# Tuning a nanobody against a Micrococcales esterase-family protein

A phenylalanine on a beta strand stands apart at this site, which is otherwise built from helices and a loop. Its neighbours on the surface include leucines, aspartates, serines and histidines, so a binder meets greasy and polar groups side by side. The target is a phospholipase/carboxylesterase/thioesterase domain-containing protein from Micrococcales, and the sequence used may be a single domain of it.

Target sequence: MTELSIDPELVVWSAEPEARHQHPLVVVMHGRGADEHDLAGLFPLLPAGFVYASLRAPHPAGPGFAWFDDTVEAPGDPRLASADAMADAVLAWLRRLPWQPTTVGALGFSQGGAMAAHLLRQGQGIVSFAVNMSGFAVSGSHPADAALAAAPPPAYWGRGSADPLFFPELVHRSETWLSRHTTLTSAVYPGLGHSVSDEMLRDVVDFLEARL

The binder was a nanobody of 125 residues, with its variable loops, CDR1, CDR2 and CDR3, mounted on a framework.

Starting sequence: EVQLVESGGGLVQPGGSLRLSCAASGFFIILWNMYWVRQAPGKGLEWVSEIRQLSSNTKYPQSVRGRFTISRDNAKNTLYLQMNSLRPEDTAVYYCAKGKTQNNKEPVDLEDLVRGQGTLVTVSS

Modelled complex:
């Protein structure tokens, strides 16, 4: 059986090894077809009160990598079991850190945004907030959903009004799950496609600062 | 303030190579589609390459495809153009550029790009 895993040697950190434990941690997850370096460029734009760790997704996808296997998973609708397995790989990586972060958040773009939201579900309280940039919520009922509804963690969800990947049922599914199971901060940015704008990033920075 | 500072131009023989650099400040290049454009003597602006925000997707016109490569280093906030197999017709002032907006659905008007001062590349024997 081939297990999914995060390669710790490929993680791009915002801080040198001895400084990493001095801050709460945000796990950073790229979009489909990108890699661990793409969102690392955001580190200077993000609040300095966190340490950031950008991970490489384990599935190949063209010149880069993906969180869900394109050969078996539908775009924007991966199976719940597949999303759970990927979240477990991220959690296994977190558990192997040589220290225990006091707070762990997740941030991602596109598929990585969906992963950030899914870590609230599968993470059993290990990940305490999520930033979902242009991503979705995974379909299906999850055992953690009742507990999340009773004590909803903070989440951000932003998307472009012109993003072609957000067809109506994807929007409805994502909005429904996030509003019911998180303390949601959300925005739709007029004219923005499948991308991150300065305006979206300002809102993400404000959200992250509120977690400190 | 937004600044784009190109460097690496110079005189080179036909068939030679140059690497141009563009140091960006006042914004982060990962959030923008970034471009190289050039202006040959007596000519208008010509698009030379594009790299899209948050990804490694690149585009080139036929005139340079296979010879030029755009890249970026997000940690250094720097854009690059590797130019190989240079020809006399590549002689131009080369500009690093970004769009005025982050709306990537509309065609890019070259005159709307925010450009640096440029770096001169001369290909001559």
């Amino acid at each position: 059986m081939t297990e999914l895993s995060i390669d710790p040697e490929l993680v791009v950190w915002s801080a040198e090894p001895e400084a990493r434990h001095q801050h709460p941690l945000v796990v950073v997850m790229h979009g489909r077809g990108a890699d661990e370096h793409d969102l690392a460029g955001l580190f200077p734009l993000l609040p300095a009160g966190f340490v950031y760790a950008s991970l490489r997704a384990p599935h190949p996808a063209g010149p880069g990598f993906a969180w869900f296997d394109d050969t078996v998973e539908a775009p924007g609708d991966p199976r719940l079991a597949s999303a759970d397995a990927m979240a477990d790989a991220v959690l296994a990586w977190l558990r192997r850190l040589p220290w225990q972060p006091t707070t762990v958040g997740a941030l991602g773009f596109s598929q990585g945004g969906a992963m950030a939201a899914h870590l609230l579900r599968q993470g059993q309280g290990i990940v305490s907030f999520a930033v979902n940039m242009s991503g979705f919520a995974v379909s299906g009922s999850h055992p953690a959903d009742a507990a999340l509804a009773a004590a909803p963690p903070p989440a951000y969800w932003g998307r472009g009004s012109a993003d072609p990947l957000f067809f109506p049922e994807l929007v409805h599914r994502s909005e429904t799950w996030l509003s019911r199971h998180t303390t949601l901060t959300s925005a739709v940015y007029p004219g923005l496609g499948h991308s991150v704008s300065d305006e979206m990033l300002r809102d993400v920075v404000d959200f992250l600062e509120a977690r400190l | 303030e937004v600044q784009l500072v190109e460097s690496g131009g110079g005189l080179v023989q036909p068939g030679g190579s140059l690497r141009l650099s563009c140091a960006a400040s006042g914004f982060f290049i990962i959030l923008w589609n970034m471009y190289w454009v050039r202006q040959a003597p007596g000519k208008g602006l010509e698009w030379v390459s594009e790299i899209r925000q948050l990804s490694s997707n690149t585009k080139y016109p036929q005139s340079v495809r296979g010879r030029f490569t755009i890249s970026r280093d997000n940690a250094k906030n720097t854009l690059y153009l590797q130019m190989n197999s240079l020809r006399p017709e590549d002689t131009a002032v080369y500009y690093c550029a970004k769009g005025k907006t982050q709306n990537n659905k509309e065609p890019v008007d070259l005159e709307d790009l925010v450009r640096g001062q440029g770096t001169l590349v001369t290909v001559s024997s």

Each step made one mutation in the current lead, the best design up to that point, and was compared with it. Every effect described here rests on how a structure prediction model rated the interface, so structures and outcomes alike were computed, not measured. Residues are numbered sequentially along each chain, without an antibody numbering scheme.

## Step 1: I30K

The mutation I30K, in CDR1, was predicted to weaken binding. It exchanged a branched hydrocarbon side chain for a long, positively charged one. Neither the starting nanobody nor the variant could be placed on the target with confidence, so no particular contact accounts for the difference. The starting design remained the current lead.

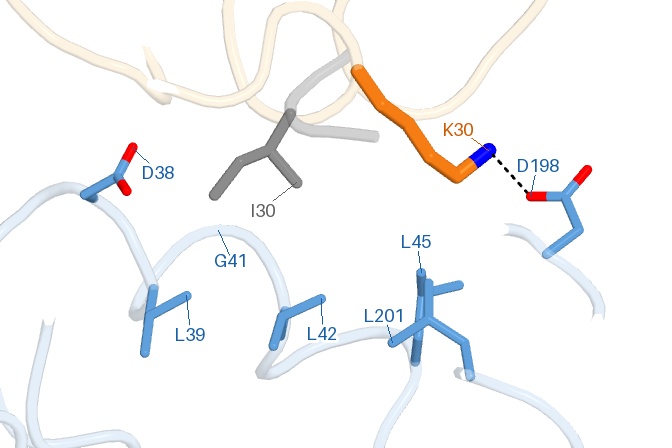
The I30K mutation, with the old side chain in gray, the new one in orange and target residues, including Gly41, Leu42 and Leu45, in blue. The close-ups each come from a single predicted structure, whose polar contacts are dashed; the text follows the consensus of the predictions, so the two can differ.

## Step 2: I30R

With I30R, the nanobody was again a poorer predicted binder than the starting design. Its position on the target was still uncertain. Since lysine and arginine both fell short of isoleucine, a reasonable inference is that this position suits a nonpolar side chain better than a long cationic one. Ile30 stayed.

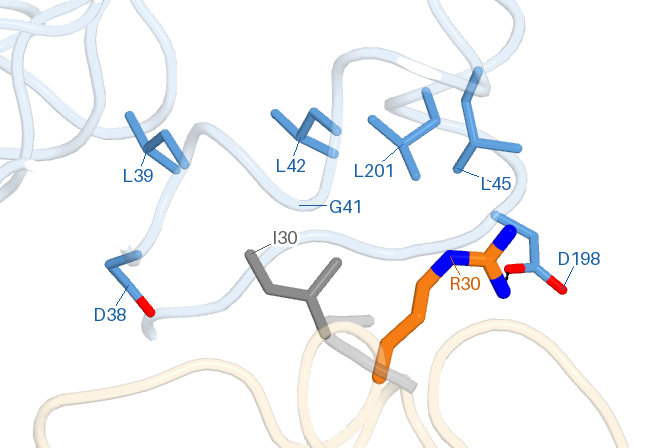
The I30R mutation, shown with target residues including Asp38, Gly41, Leu42 and Leu45.

## Step 3: L31Y

One residue along in CDR1, L31Y came out behind in the prediction. Tyrosine is larger and more rigid than leucine and ends in a polar hydroxyl group. Any of those differences could have mattered, but with no reliable arrangement of the complex before or after, the cause stayed open. The binder kept Leu31.

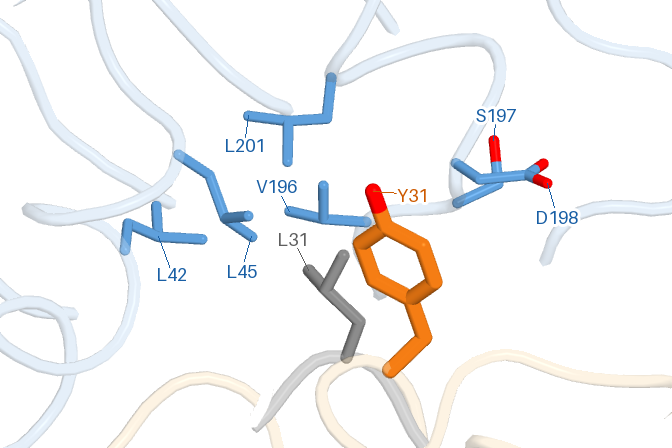
The L31Y mutation, with Val196, Asp198 and Leu201 among the target residues drawn.

## Step 4: P107D

In CDR3, P107D was predicted to be beneficial. The nanobody now took up a confidently modelled position on the target, which the starting design had lacked. Yet its new Asp107 made no consistent contact with the target, so the gain cannot be traced to a direct interaction.

Proline restricts the backbone and has no amide hydrogen to donate. Replacing it may have let CDR3 adopt a shape more compatible with the site, though that is an inference. The P107D variant became the current lead.

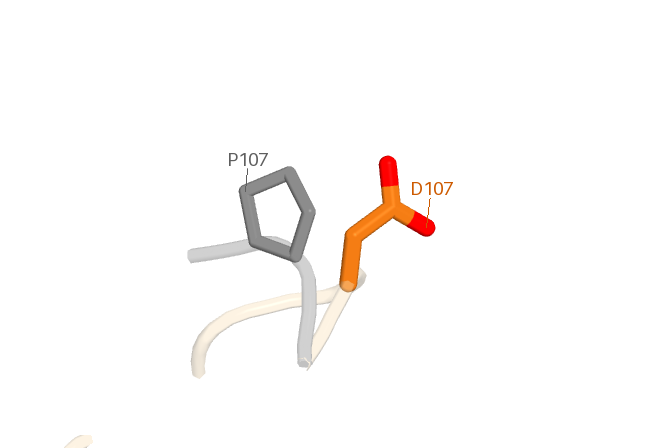
The P107D mutation, with the old binder laid onto the new pose and no target residue near enough to be drawn.

## Step 5: Q102L

Also in CDR3, Q102L was predicted to be neutral. The binder's Gln102 had formed a hydrogen bond to the backbone of target Val196 and rested against Ser197. Leucine, whose side chain cannot form hydrogen bonds, gave up that link, kept the contact with Ser197 and added one with target Leu192. The new nonpolar contact seems to have roughly paid for the lost polar one. Gln102 was retained.

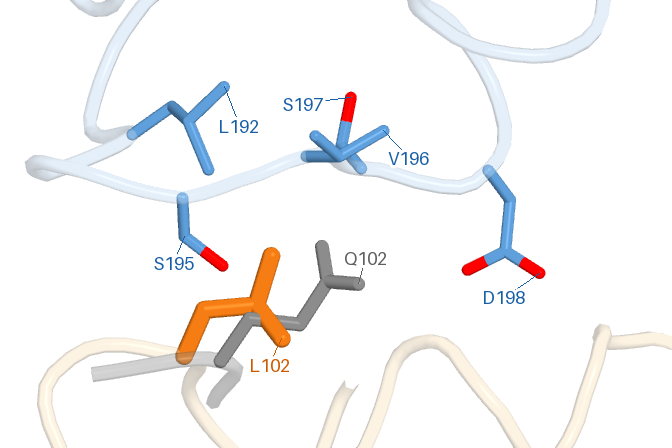
The Q102L mutation beside target residues including Leu192, Val196 and Ser197.

## Step 6: Q53W

The CDR2 mutation Q53W was predicted to strengthen binding greatly. The binder's Gln53 had made a hydrogen bond to target Ser195. Tryptophan replaced that bond with packing against Phe109, the strand phenylalanine of the target, and against Ser195 and Val196 in the target's loop.

An indole ring offers a broad, flat surface that suits aromatic and aliphatic neighbours alike. Covering this patch was probably worth much more than the glutamine's hydrogen bond, for which water can compete. Q53W was carried forward, and the current lead became Q53W/P107D.

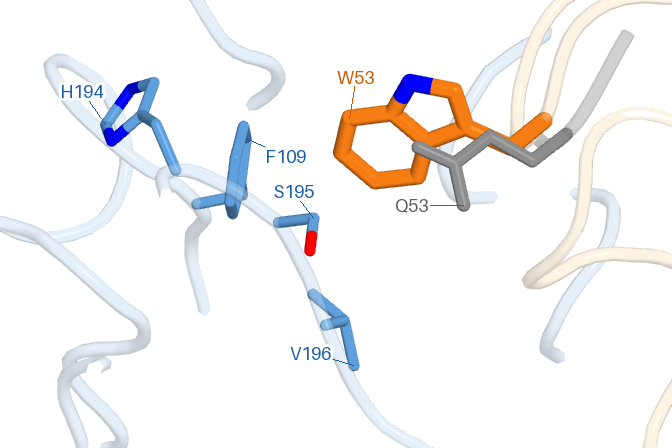
The Q53W mutation with target Phe109, His194, Ser195 and Val196.

## Step 7: I30D

Back in CDR1, I30D made the nanobody a far poorer predicted binder. In the current lead, Ile30 lay against Gly41 and Leu42 on a target helix. With aspartate in its place, the complex could no longer be modelled with confidence.

Glycine has no side chain, so it leaves room for a hydrocarbon group to settle close to the helix and the adjacent leucine. A carboxylate there would probably have to shed water with little in return. Charges of both signs had now fared worse than isoleucine, which supports a need for nonpolar character at position 30. The mutation was dropped.

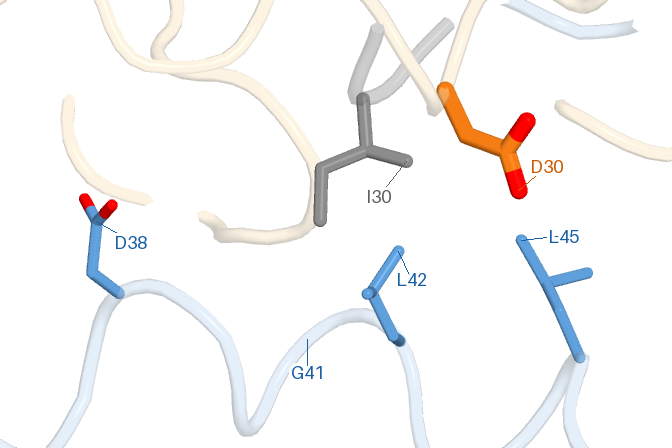
The I30D mutation with target Asp38, Gly41, Leu42 and Leu45.

## Step 8: L31M

The L31M variant was predicted to bind far worse than the current lead. The binder's Leu31 had nestled against target Val196, Asp198 and Leu201, where the loop runs into a helix. The methionine variant had no dependable placement on the target.

Leucine to methionine is usually considered a mild exchange, but methionine is unbranched and more flexible. Taken with the earlier tyrosine result, this suggests that the spot favors leucine's compact, branched shape, and that being hydrophobic is not enough. Leu31 was kept.

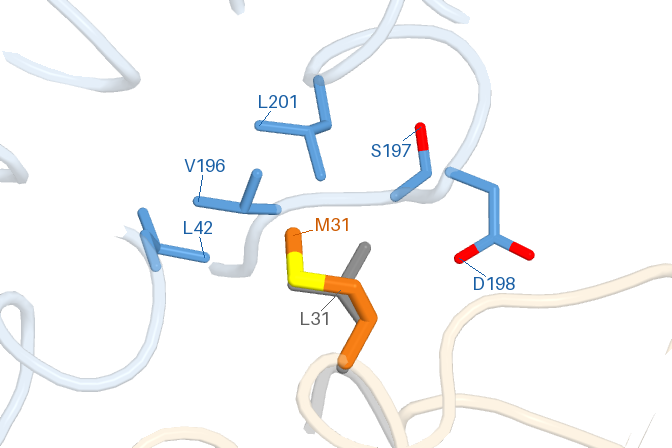
The L31M mutation, drawn with target residues including Val196, Asp198 and Leu201.

## Step 9: N104Q

Lengthening a CDR3 side chain with N104Q left the prediction about where it was. The binder's Asn104 had no persistent contact with the target, whereas glutamine, longer by a methylene group, formed a hydrogen bond to the backbone of target His194. The cost of pinning down a flexible side chain and removing its water may have cancelled the benefit. The current lead was unchanged.

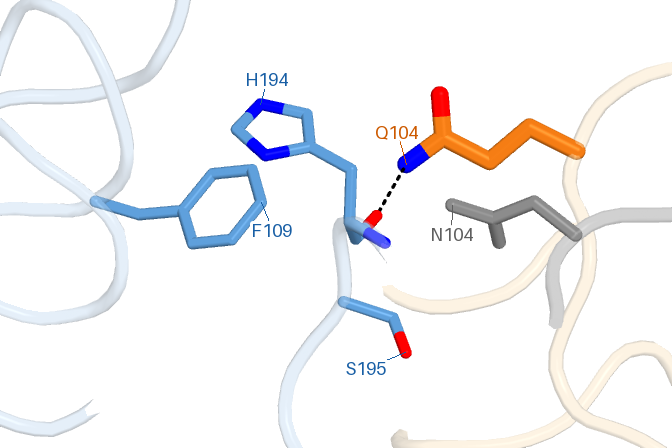
The N104Q mutation near target Phe109, His194 and Ser195.

## Step 10: L54F

In CDR2, L54F came out far behind in the prediction. The binder's Leu54 had packed against target Asp38, Leu39 and Leu42. Phenylalanine touched all of these and reached Val196 as well, but elsewhere the binder's framework residue Asn74 lost its hydrogen bond to the backbone of target Gly41.

One reading is that the bulkier ring could be accommodated only by shifting the nanobody against the helix. A side chain can gain neighbours while the interface as a whole suffers. Leu54 stayed in place.

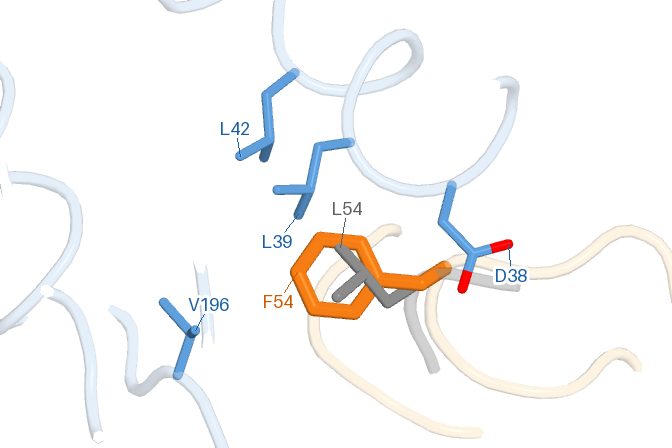
The L54F mutation with target Asp38, Leu39, Leu42 and Val196.

## Step 11: W53R

The mutation W53R was predicted to be strongly deleterious. The binder's Trp53 had covered target Phe109, Ser195 and Val196, while arginine made just a hydrogen bond to Ser195, as glutamine once had. Nearby, binder Leu31 picked up a contact with target Ser197, and binder Leu54 lost its contact with target Leu39.

Arginine is large, so size alone does not appear to be what position 53 needs. Both polar residues bonded to the serine and both fell well short of tryptophan, which points to the ring's packing as the likely advantage. The current lead kept Trp53.

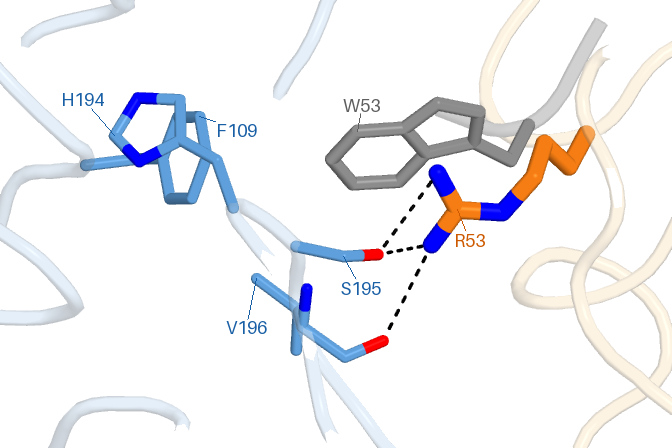
The W53R mutation alongside target Phe109, His194, Ser195 and Val196.

## Step 12: F28L

In CDR1, F28L was predicted to weaken binding. The binder's Phe28 had lain against target Leu45, Asp198, Leu201 and Arg202, with its backbone hydrogen-bonded to Asp198. Leucine preserved only the packing and the backbone bond with Asp198.

The changes spread further. Binder Gln102 gained a backbone-to-backbone hydrogen bond with target Gly193, but the binder's Leu54, Asn74 and Ala75 lost their respective contacts with target Leu39, Gly41 and Pro44. The phenyl ring spanned two helical stretches of the target, and it plausibly helped seat the rest of the nanobody. Phe28 was retained.

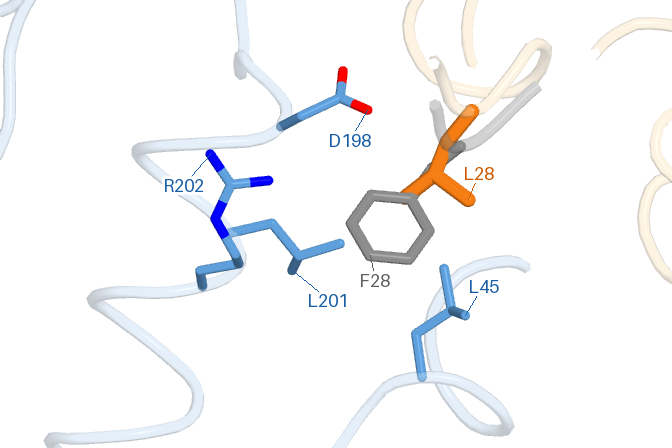
The F28L mutation with target Leu45, Asp198, Leu201 and Arg202.

## Step 13: N104H

With N104H, the nanobody was a better predicted binder. Where its Asn104 had made no lasting contact, histidine formed a hydrogen bond to target Ser195.

Glutamine at this position had also gained a hydrogen bond, to the backbone of target His194, without a predicted benefit. The difference may lie in the partner, or in the imidazole ring, which presents its polar atoms with fewer rotatable bonds to restrain. The mutation was carried forward, making Q53W/N104H/P107D the current lead.

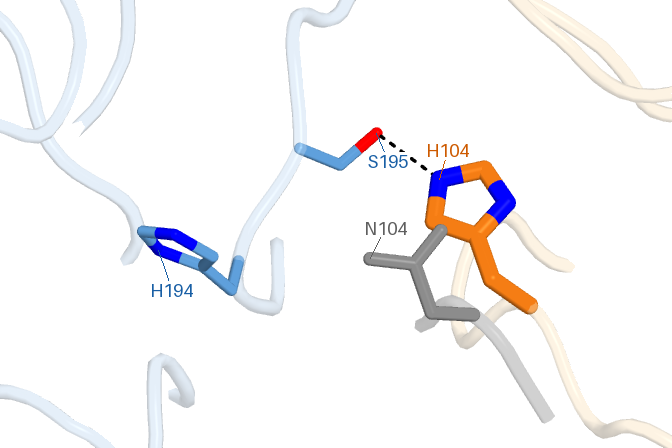
The N104H mutation beside target His194 and Ser195.

## Step 14: S55F

The CDR2 variant S55F was predicted to bind worse. The binder's Ser55 had only grazed target Asp38. Phenylalanine packed against that aspartate, while binder Trp53 lost its contact with target Val196.

A charged carboxylate is a poor partner for a large nonpolar ring, so the new contact probably offered little, and it may have come at the expense of the tryptophan's fit. Ser55 remained.

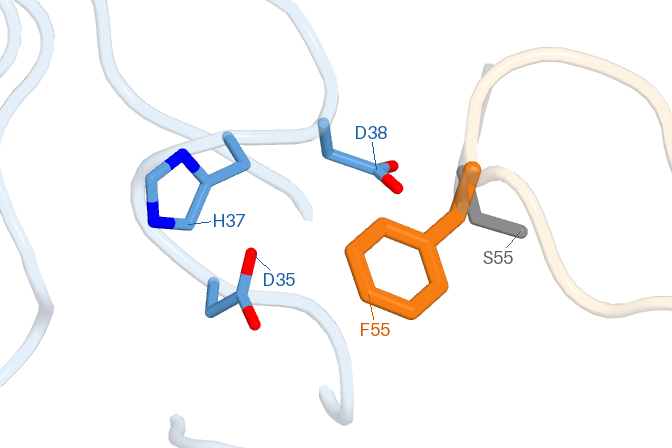
The S55F mutation with target Asp35, His37 and Asp38.

## Step 15: I29V

Shortening a CDR1 side chain with I29V came out level in the prediction. Neither isoleucine nor valine at this position engaged the target consistently. In CDR3, binder Gln102 gained a contact with target Ser197 and binder Asn103 a hydrogen bond to the backbone of target Gly193, with no net effect. Position 29 seems to tolerate this small change because it does little at the interface. The mutation was not adopted.

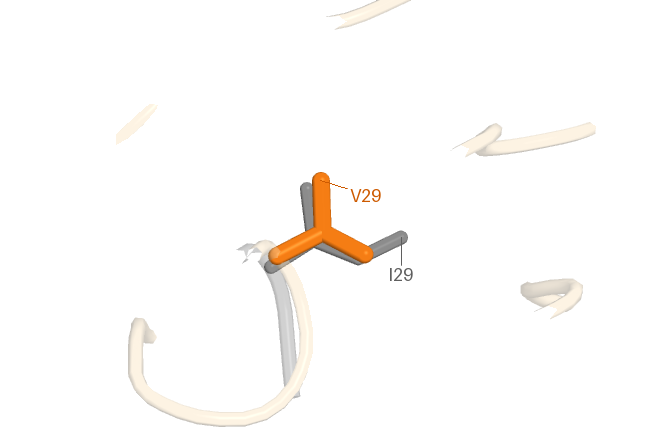
The I29V mutation, with no target residue close enough to be shown.

## The final design: Q53W/N104H/P107D

The best design of the series was Q53W/N104H/P107D. It was a far better predicted binder than the starting nanobody, although its interface was modelled with only moderate confidence.

Final sequence: EVQLVESGGGLVQPGGSLRLSCAASGFFIILWNMYWVRQAPGKGLEWVSEIRWLSSNTKYPQSVRGRFTISRDNAKNTLYLQMNSLRPEDTAVYYCAKGKTQNHKEDVDLEDLVRGQGTLVTVSS

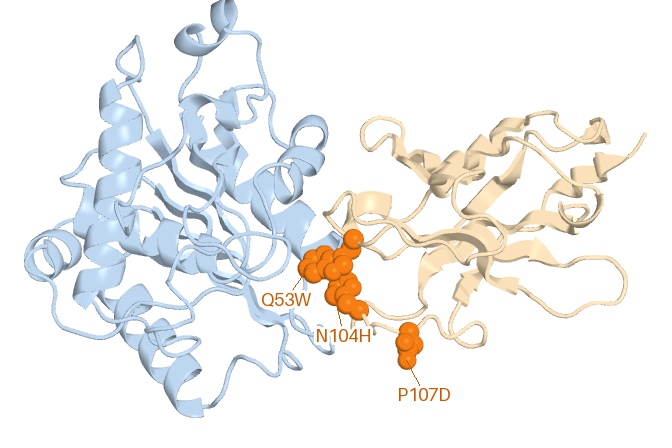
The whole final complex, with the target in pale blue, the binder in pale orange and the side chains of Q53W/N104H/P107D as orange spheres.

## What this target wants from a binder

The predictions favor closely fitted nonpolar side chains in CDR1 and CDR2. Aromatic rings suit positions 28 and 53, with Phe28 bridging target Leu45 and Leu201, and Trp53 covering target Phe109 and Val196. Branched aliphatic residues fill in the rest: Ile30 on target Gly41 and Leu42, Leu31 on Val196 and Leu201, and Leu54 on Leu39 and Leu42.

Hydrogen bonds accompany this packing, from binder His104 to target Ser195, Gln102 to the Val196 backbone, Trp32 to Asp198 and Asn74 to the Gly41 backbone. Histidine was the preferred residue at 104, leucine did about as well as glutamine at 102, and positions 32 and 74 were not varied. Away from direct contact, the predictions favor aspartate over proline at 107.

They disfavor charge at position 30, tyrosine or methionine at 31, a flexible polar side chain at 53, trimming the ring at 28 to leucine, and the extra bulk of phenylalanine at 54 or 55. On this surface, a new contact is best judged together with whatever it displaces.